# Reading a minibinder's interface with XisI

The target is the XisI protein of an Anaerolineae bacterium. The site combines several strands with neighbouring loops, which present aromatic, aliphatic and acidic side chains to an 87-residue minibinder.

Target sequence: MNDTPQLIHIVQYEVDDYAKGTTFGGITYPISDAERQTYSVIIVPDVPRKYKAGVVVVARVLNDKVIIDEDITDRPLWEELVRAGIPREQIILAYAGEKAPEPPES

Starting binder: GKAAAKELAELLQKNNFFPYGYMPGVEEFLELVEEKYPDFFKKLMKVASNPNATEEEKVKVRKEMRKILDENEKEAREIYERSKALQ

The predicted pose of the binder on its target:
């Protein structure tokens, strides 16, 4: 079982990989909120006034779980996380209807 | 045709189905896809319009579209550049 700092490092590294390289028709950006342990990649089209920006992947680390909230790729993030050493049972595919833990109430 | 390609493009954008569905020329490229890959075009429309499509079904369609884009890279680039210049 990966401890939380290692889990965060793996998730951020693998998510950021979706923003590497050139993309056809837009620019991808890694967008992170480390305070909330939220890591994402967005795409901004070259002509944004006509086309909406989009979400590519979104992952959160909460306790010992990775919650994937969105993945519209042809290379599922959960497979990359498993390959990187995160057990499948620590990954929650919220975008696919798996039940995610509720965030702490404030 | 143009009507079907426009409908599919709007559906893909509305549902955030592809990372690259937000680019100039997508309607014209989908016309090419309908002409050259009619069975895939129908499959894509069916999956994209189904709110209960499984993630596995979506990934398979995304992979096939990637392959089609790779096979038609030159035409896709020409359509994109022409459409971008008209924006």
């Amino acid at each position: 079982m990966n401890d939380t700092p290692q889990l965060i490092h793996i998730v951020q590294y693998e998510v950021d990989d979706y923003a590497k390289g050139t993309t056809f028709g837009g620019i991808t950006y890694p967008i992170s909120d480390a305070e909330r342990q939220t890591y994402s990649v967005i795409i901004v089209p070259d002509v944004p006034r006509k086309y909406k920006a989009g979400v590519v992947v979104v992952a959160r680390v909460l306790n010992d779980k990775v919650i994937i909230d969105e993945d519209i790729t042809d290379r599922p993030l959960w497979e990359e996380l498993v390959r990187a050493g995160i057990p499948r049972e620590q990954i929650i595919l919220a975008y696919a209807g798996e039940k995610a833990p509720e965030p702490p109430e404030s | 045709g143009k009507a079907a390609a426009k409908e599919l493009a709007e559906l893909l954008q509305k549902n955030n189905f592809f990372p690259y569905g937000y680019m100039p020329g997508v309607e014209e490229f989908l016309e090419l896809v309908e002409e050259k890959y009619p069975d895939f075009f129908k499959k894509l429309m069916k999956v994209a319009s189904n709110p209960n499509a499984t993630e596995e079904e979506k990934v398979k369609v995304r992979k096939e579209m990637r392959k089609i884009l790779d096979e038609n890279e030159k035409e896709a680039r020409e359509i994109y550049e022409r459409s971008k210049a008209l924006q």

At the outset, a binder loop containing Asn16 to Pro24 lies across the target's Val55, Ile72, Pro45 and Phe24. The binder's fourth helix runs from the target's Tyr95, past Asp74, to Phe24 and Asp46. Each design alters the template, meaning the best binder so far. None of these binders has been made or assayed, so all structures and outcomes are predictions.

## 1. Tyr22Leu/Ala76His

Tyr22Leu/Ala76His leaves predicted binding about the same. In the binder loop, Tyr22 rests on target Pro45, whereas leucine meets target Tyr51. On the fourth helix, histidine touches target Phe24 just as alanine does. The pair offers no advantage, and the starting binder remains the template.

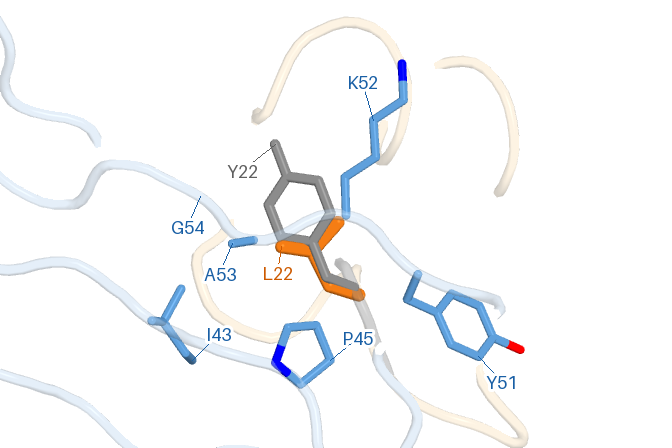
Tyr22Leu is shown with the old side chain gray, the new one orange and target residues, including Pro45 and Tyr51, blue. In every panel, a dashed line is a polar contact in that particular model; the discussion ignores those that don't recur across predictions.

## 2. Phe18Trp

Phe18Trp makes no appreciable difference to the prediction. Either ring at this loop position only grazes target Ile72. Binder Tyr22 picks up target Gly54 and binder Leu69 reaches target Phe24, but these additions bring no evident benefit.

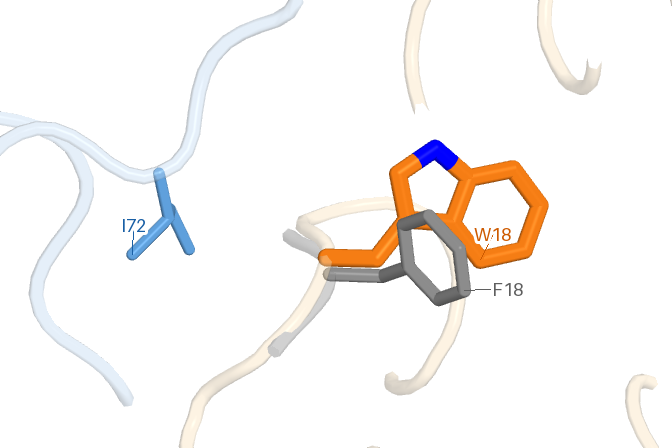
Phe18Trp is shown beside target Ile72.

## 3. Lys63Tyr

Lys63Tyr is predicted to impair binding severely. Lys63, on the fourth helix, lies against target Asp74 and hydrogen-bonds to its backbone. The tyrosine variant cannot be placed reliably on the target. A flexible, positive side chain probably suits this acidic spot better than a bulky neutral ring.

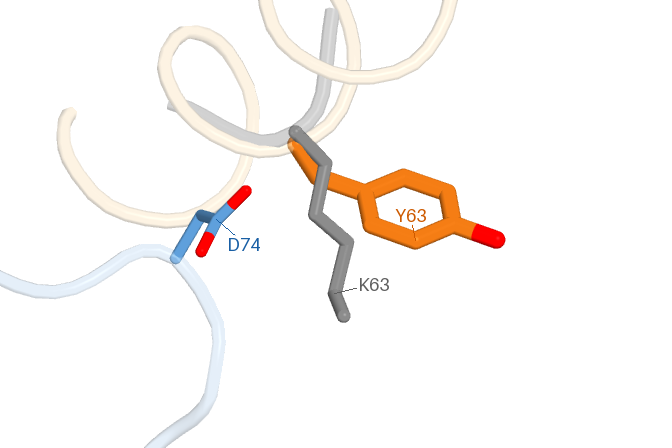
Lys63Tyr is shown with target Asp74.

## 4. Met23Val/Tyr80Lys

With Met23Val/Tyr80Lys, predicted binding is much weaker. The binder sits differently, and loop residue 23 keeps target Phe24 but trades Gly25 for Val47. On the fourth helix, Tyr80 covers target Phe24 and Gly25 and hydrogen-bonds to Asp46. Lysine still touches target Phe24, forms a salt bridge with Asp46 and bonds to the backbone of Thr23 and Gly26. The new polar links may be poor compensation for the original packing, though neither change can be blamed alone.

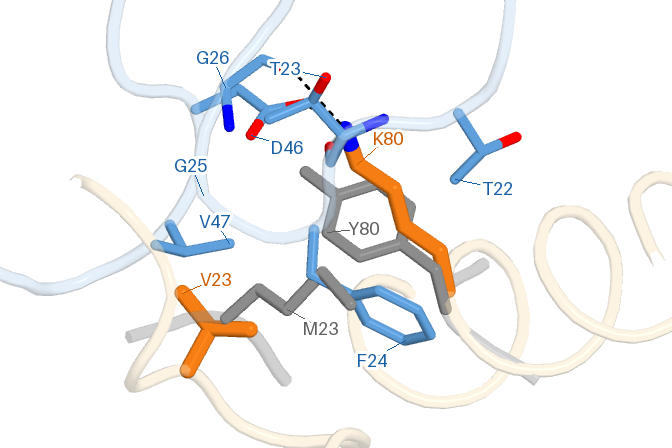
Met23Val/Tyr80Lys is shown around target Phe24, Gly25 and Asp46, with the old binder laid onto the new pose.

## 5. Lys84Tyr

Lys84Tyr comes out behind in the prediction. Near the end of the fourth helix, lysine pairs with target Asp46, while tyrosine leans on target Val47. Binder Lys63 also loses its bond to the backbone of target Asp74. In this template, the salt bridge seems worth more than the nonpolar contact replacing it.

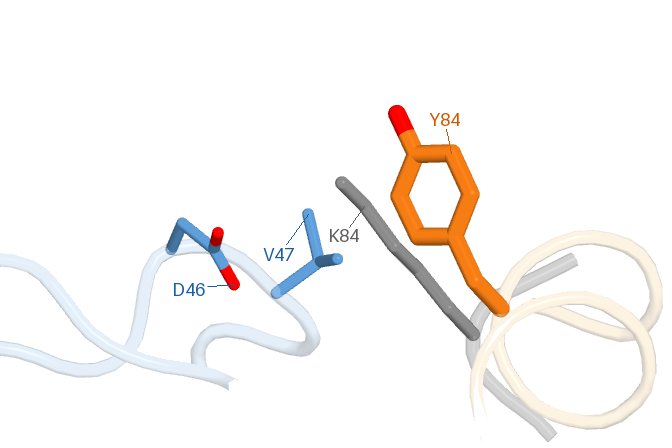
Lys84Tyr is shown with target Asp46 and Val47.

## 6. Glu55Asp

The predicted effect of Glu55Asp is negative. Glu55, on the fourth helix, spans target Tyr95 and Ala96, but aspartate reaches only Tyr95. The binder's Met23 gains a backbone hydrogen bond to target Tyr51, while binder Asn16 loses its bond to target Val55. Since the charge is conserved, the shorter reach is a plausible cause.

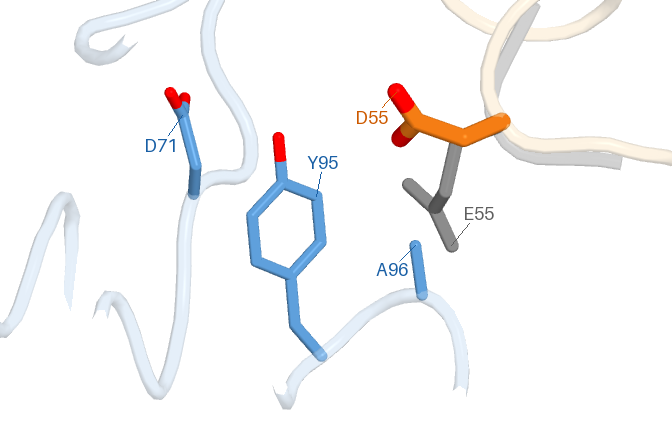
Glu55Asp is shown near target Asp71, Tyr95 and Ala96.

## 7. Tyr22Met

Tyr22Met comes out level with the template in the prediction. Like leucine, methionine exchanges target Pro45 for Tyr51. This loop position apparently manages without an aromatic ring, perhaps because other partners lie within reach.

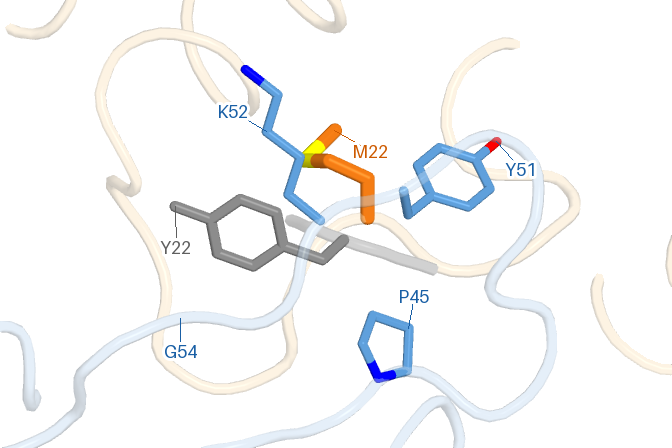
Tyr22Met is shown among target Pro45, Tyr51, Lys52 and Gly54.

## 8. Phe17His/Arg77Met

Phe17His/Arg77Met is predicted to destabilize the complex. Loop residue 17 hardly reaches target Ile72 in either form, and helix residue 77 stays against target Phe24. The visible loss is the bond from binder Asn16 to the backbone of target Val55. The loop may be disturbed indirectly, but the two changes cannot be separated.

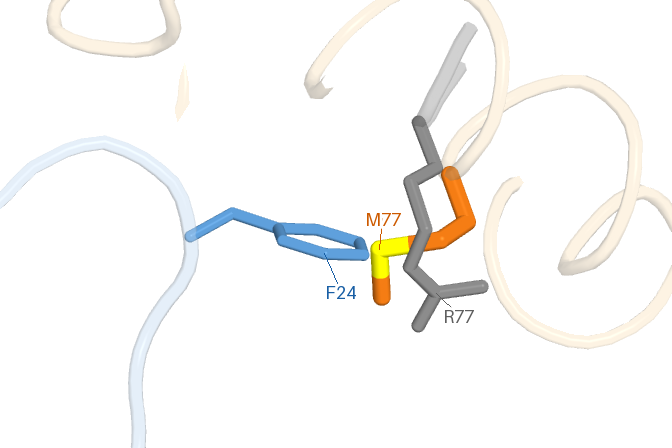
Arg77Met is shown against target Phe24.

## 9. Gln13Arg/Tyr22Lys

Gln13Arg/Tyr22Lys falls far behind in the prediction. In the template, Gln13 on the first helix skims target Lys50, Tyr51 and Lys52, and binder Tyr22 contacts target Pro45. The variant has no dependable placement. Adding two positive charges near the target's lysines could be repulsive, although there are no reliable contacts to confirm this.

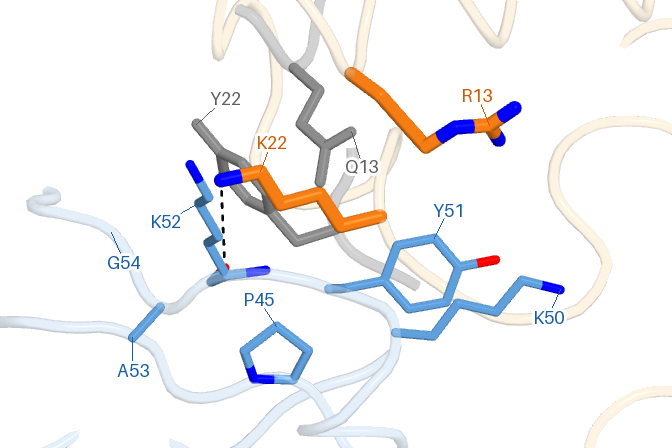
Gln13Arg/Tyr22Lys is shown near target Pro45, Lys50, Tyr51 and Lys52.

## 10. Val59Tyr

Predicted binding is far weaker with Val59Tyr. Valine, on the fourth helix, sits against target Pro76, and tyrosine extends to Asp74 as well. Along that helix, Lys63 loses its bond to target Asp74, Tyr80 leaves target Gly25, and Lys84 loses its salt bridge to target Asp46. The large ring probably shifts the helix out of place.

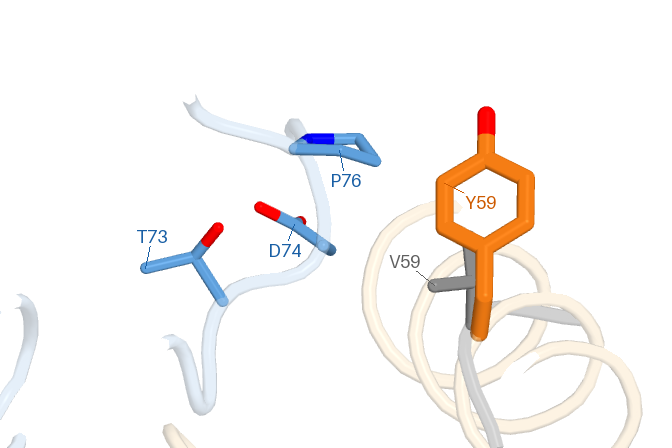
Val59Tyr is shown with target Thr73, Asp74 and Pro76.

## 11. Phe18Met

Phe18Met is predicted to improve binding. Methionine, like phenylalanine, only brushes target Ile72. Binder Tyr22 gains target Gly54, as it does with tryptophan at 18, and binder Tyr80 lets go of target Gly25. These contacts do not explain the gain; possibly a flexible side chain helps the loop settle. This design becomes the template.

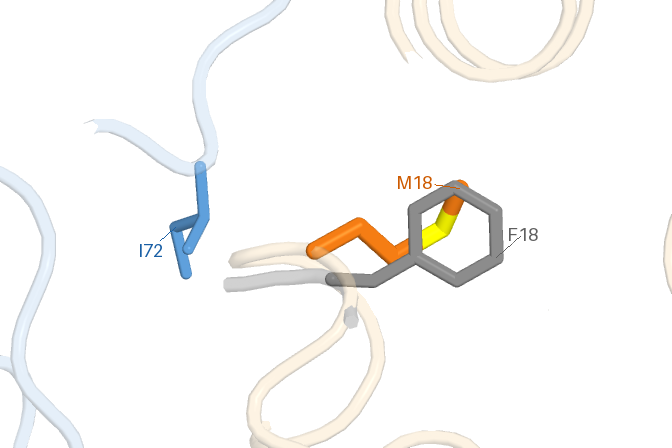
Phe18Met is shown beside target Ile72.

## 12. Phe17Arg/Leu86Met

Phe17Arg/Leu86Met has a strongly negative predicted effect. Where Phe17 scarcely meets target Ile72, arginine forms a salt bridge with target Glu70. However, the neighbouring binder Asn16 loses both its bond to target Val55 and its contact with target Ile72. Residue 86, on the fourth helix, has no lasting target contact either way. Both designs that replace Phe17 lose the Asn16 bond, suggesting that the ring supports the loop, though each carries a second change.

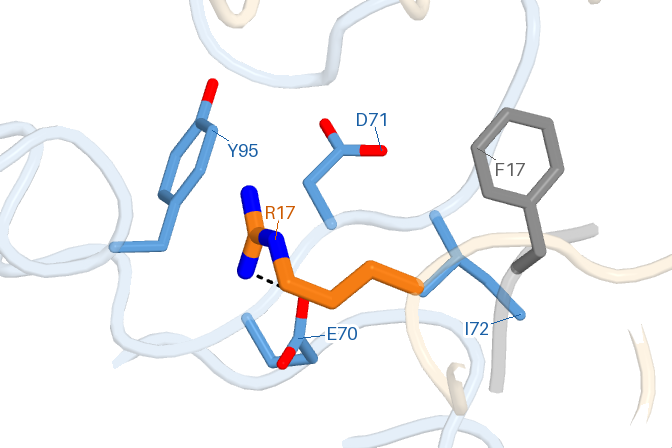
Phe17Arg is shown with target Glu70, Asp71, Ile72 and Tyr95.

## 13. Lys14Trp/Asn16Tyr

Lys14Trp/Asn16Tyr is predicted to destabilize the complex greatly. Residue 14, on the first helix, moves from target Tyr51 to Lys52. In the binder loop, Asn16 bonds to the backbone of target Val55 and lies against Ile72, whereas tyrosine makes only glancing contacts. Losing a small amide that fits against the strand is a likely cause, but the tryptophan may contribute.

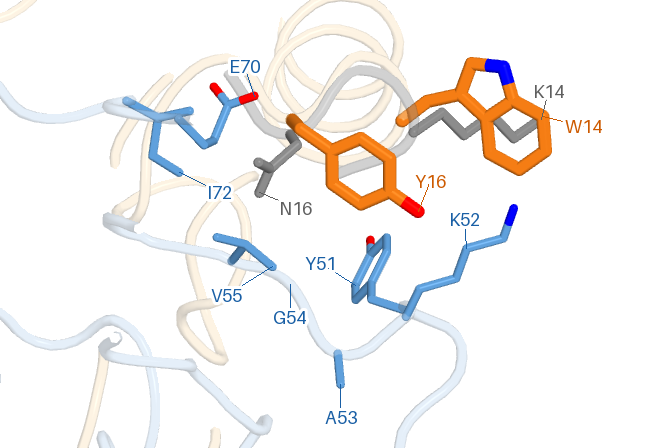
Lys14Trp/Asn16Tyr is shown near target Tyr51, Lys52, Val55 and Ile72.

## 14. Tyr20Glu/Gly21Ala

With Tyr20Glu/Gly21Ala, predicted binding is stronger. Loop residue 20 switches from target Phe24 to Thr23, while residue 21 has no persistent target contact before or after. Binder Tyr80 regains target Gly25, although binder Gln13 leaves target Tyr51 and binder Lys84 loses its salt bridge to target Asp46. Alanine may stiffen the loop, or removing the ring may ease crowding around target Phe24. Both changes join Met18 in the template.

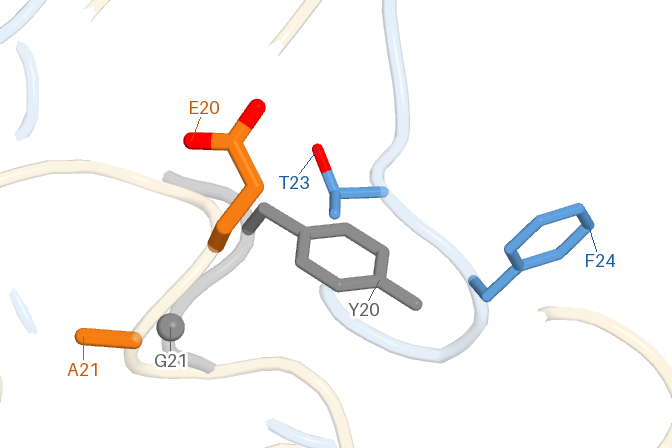
Tyr20Glu/Gly21Ala is shown with target Thr23 and Phe24.

## 15. Pro24Ile/Glu55Leu

Pro24Ile/Glu55Leu is predicted to impair binding sharply. Both positions keep their partners: target Gly25, Val47 and Tyr51 for loop residue 24, and target Tyr95 and Ala96 for helix residue 55. Elsewhere in the binder loop, Pro19 reaches target Ile43 and Glu20 finds target Tyr51 and Lys52, but Asn16 releases target Val55 and Ile72, and Tyr22 leaves target Ala53. Proline's rigidity may keep the loop in register, though the lost charge at 55 could also matter.

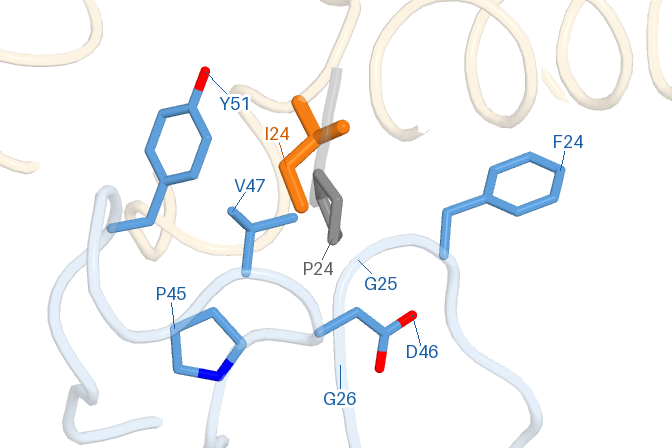
Pro24Ile is shown among target residues including Gly25, Val47 and Tyr51.

## 16. Arg62Gln

Arg62Gln makes predicted binding much weaker. From the fourth helix, arginine lies along target Ile72, Thr73 and Asp74 and hydrogen-bonds to the Ile72 backbone. With glutamine, the binder's position is uncertain. The shorter, neutral side chain presumably lacks the reach and charge this acidic loop favors.

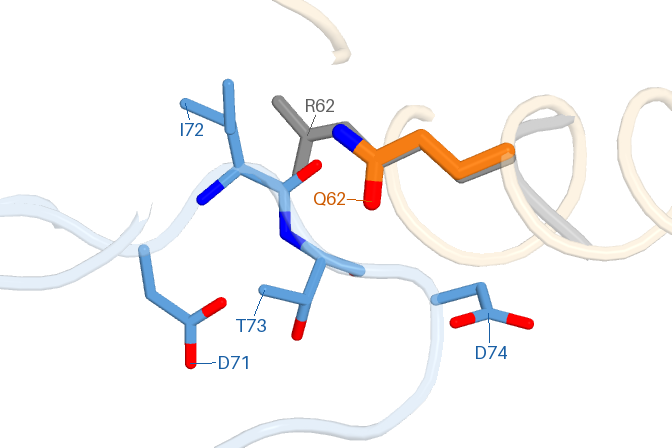
Arg62Gln is shown by target Asp71 to Asp74, with the variant laid onto the template's pose.

## 17. Tyr22Lys

The predicted effect of Tyr22Lys is roughly neutral. In this template, tyrosine contacts target Ile43, Lys52, Ala53 and Gly54. Lysine touches target Gly25, Ile43, Pro45, Tyr51 and Lys52, and bonds to the Lys52 backbone. Elsewhere, contacts with target Tyr51 are gained while some with Ile72, Gly25 and Phe24 are lost. This tolerance suggests that design 9 reflects Gln13Arg, the combination or the earlier template.

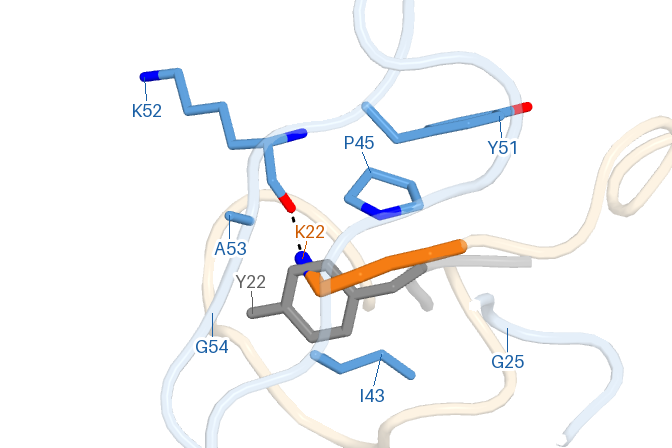
Tyr22Lys is shown near target Ile43, Pro45, Tyr51 and Lys52.

## 18. Tyr22His

Predicted binding is essentially unchanged by Tyr22His. Histidine keeps target Ile43, Ala53 and Gly54 and bonds to the backbone of Lys52. Binder Pro24 adds target Pro45, and binder Ser83 bonds to target Tyr51. The new hydrogen bonds may merely replace bonds to water, and the template keeps tyrosine.

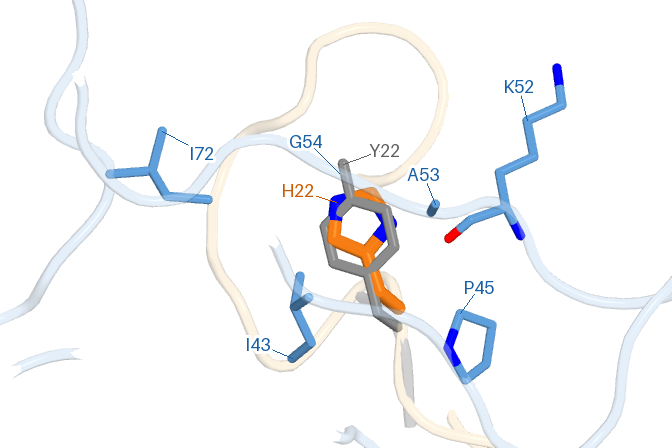
Tyr22His is shown near target Ile43, Lys52, Ala53 and Gly54.

## 19. Met18Phe

Met18Phe comes out far behind in the prediction. Either side chain only skims target Ile72. Binder Gln13 and Lys84 recover their links to target Tyr51 and Asp46, while binder Pro24 and Glu73 lose target Gly25 and Phe24, respectively. The reversal supports methionine here, probably through an indirect effect on the loop.

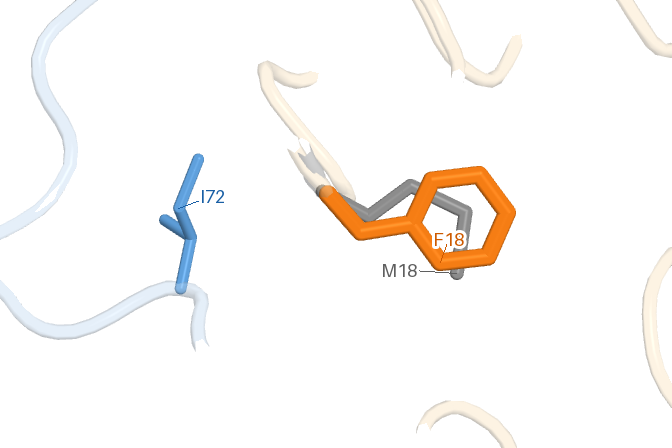
Met18Phe is shown beside target Ile72.

## The best design and what XisI wants

Design 14, carrying Phe18Met/Tyr20Glu/Gly21Ala, is the best overall. Its predicted binding is far stronger than the starting binder's, and its interface is modelled with confidence.

Final binder: GKAAAKELAELLQKNNFMPEAYMPGVEEFLELVEEKYPDFFKKLMKVASNPNATEEEKVKVRKEMRKILDENEKEAREIYERSKALQ

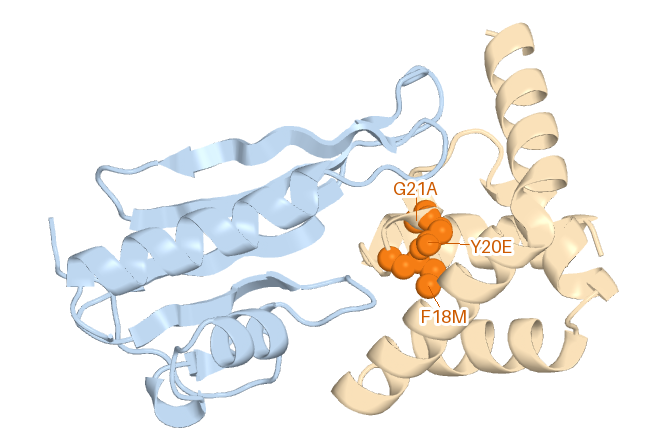
The final complex is shown with the target pale blue, the binder pale orange and the side chains of Phe18Met/Tyr20Glu/Gly21Ala as orange spheres.

Along the binder's fourth helix, the predictions favor long, positive side chains at 62 and 63, bonding to the backbone of the target's Ile72 to Asp74 loop. They prefer compact valine at 59 against target Pro76, and glutamate over aspartate at 55. Tyrosine is best avoided at 59, 63 and 84. Binder Met23 and Tyr80 help enclose target Phe24 and appear worth keeping, though they are only changed together.

In the binder loop, the predictions favor methionine over an aromatic ring at 18, along with the Glu20/Ala21 pair, while position 22 accepts varied chemistry. Paired changes also argue tentatively for keeping Phe17 and Pro24. Finally, they favor a loop that holds the small amide of Asn16 against the backbone of target Val55: every design seen to lose that bond falls behind, even when it gains contacts elsewhere.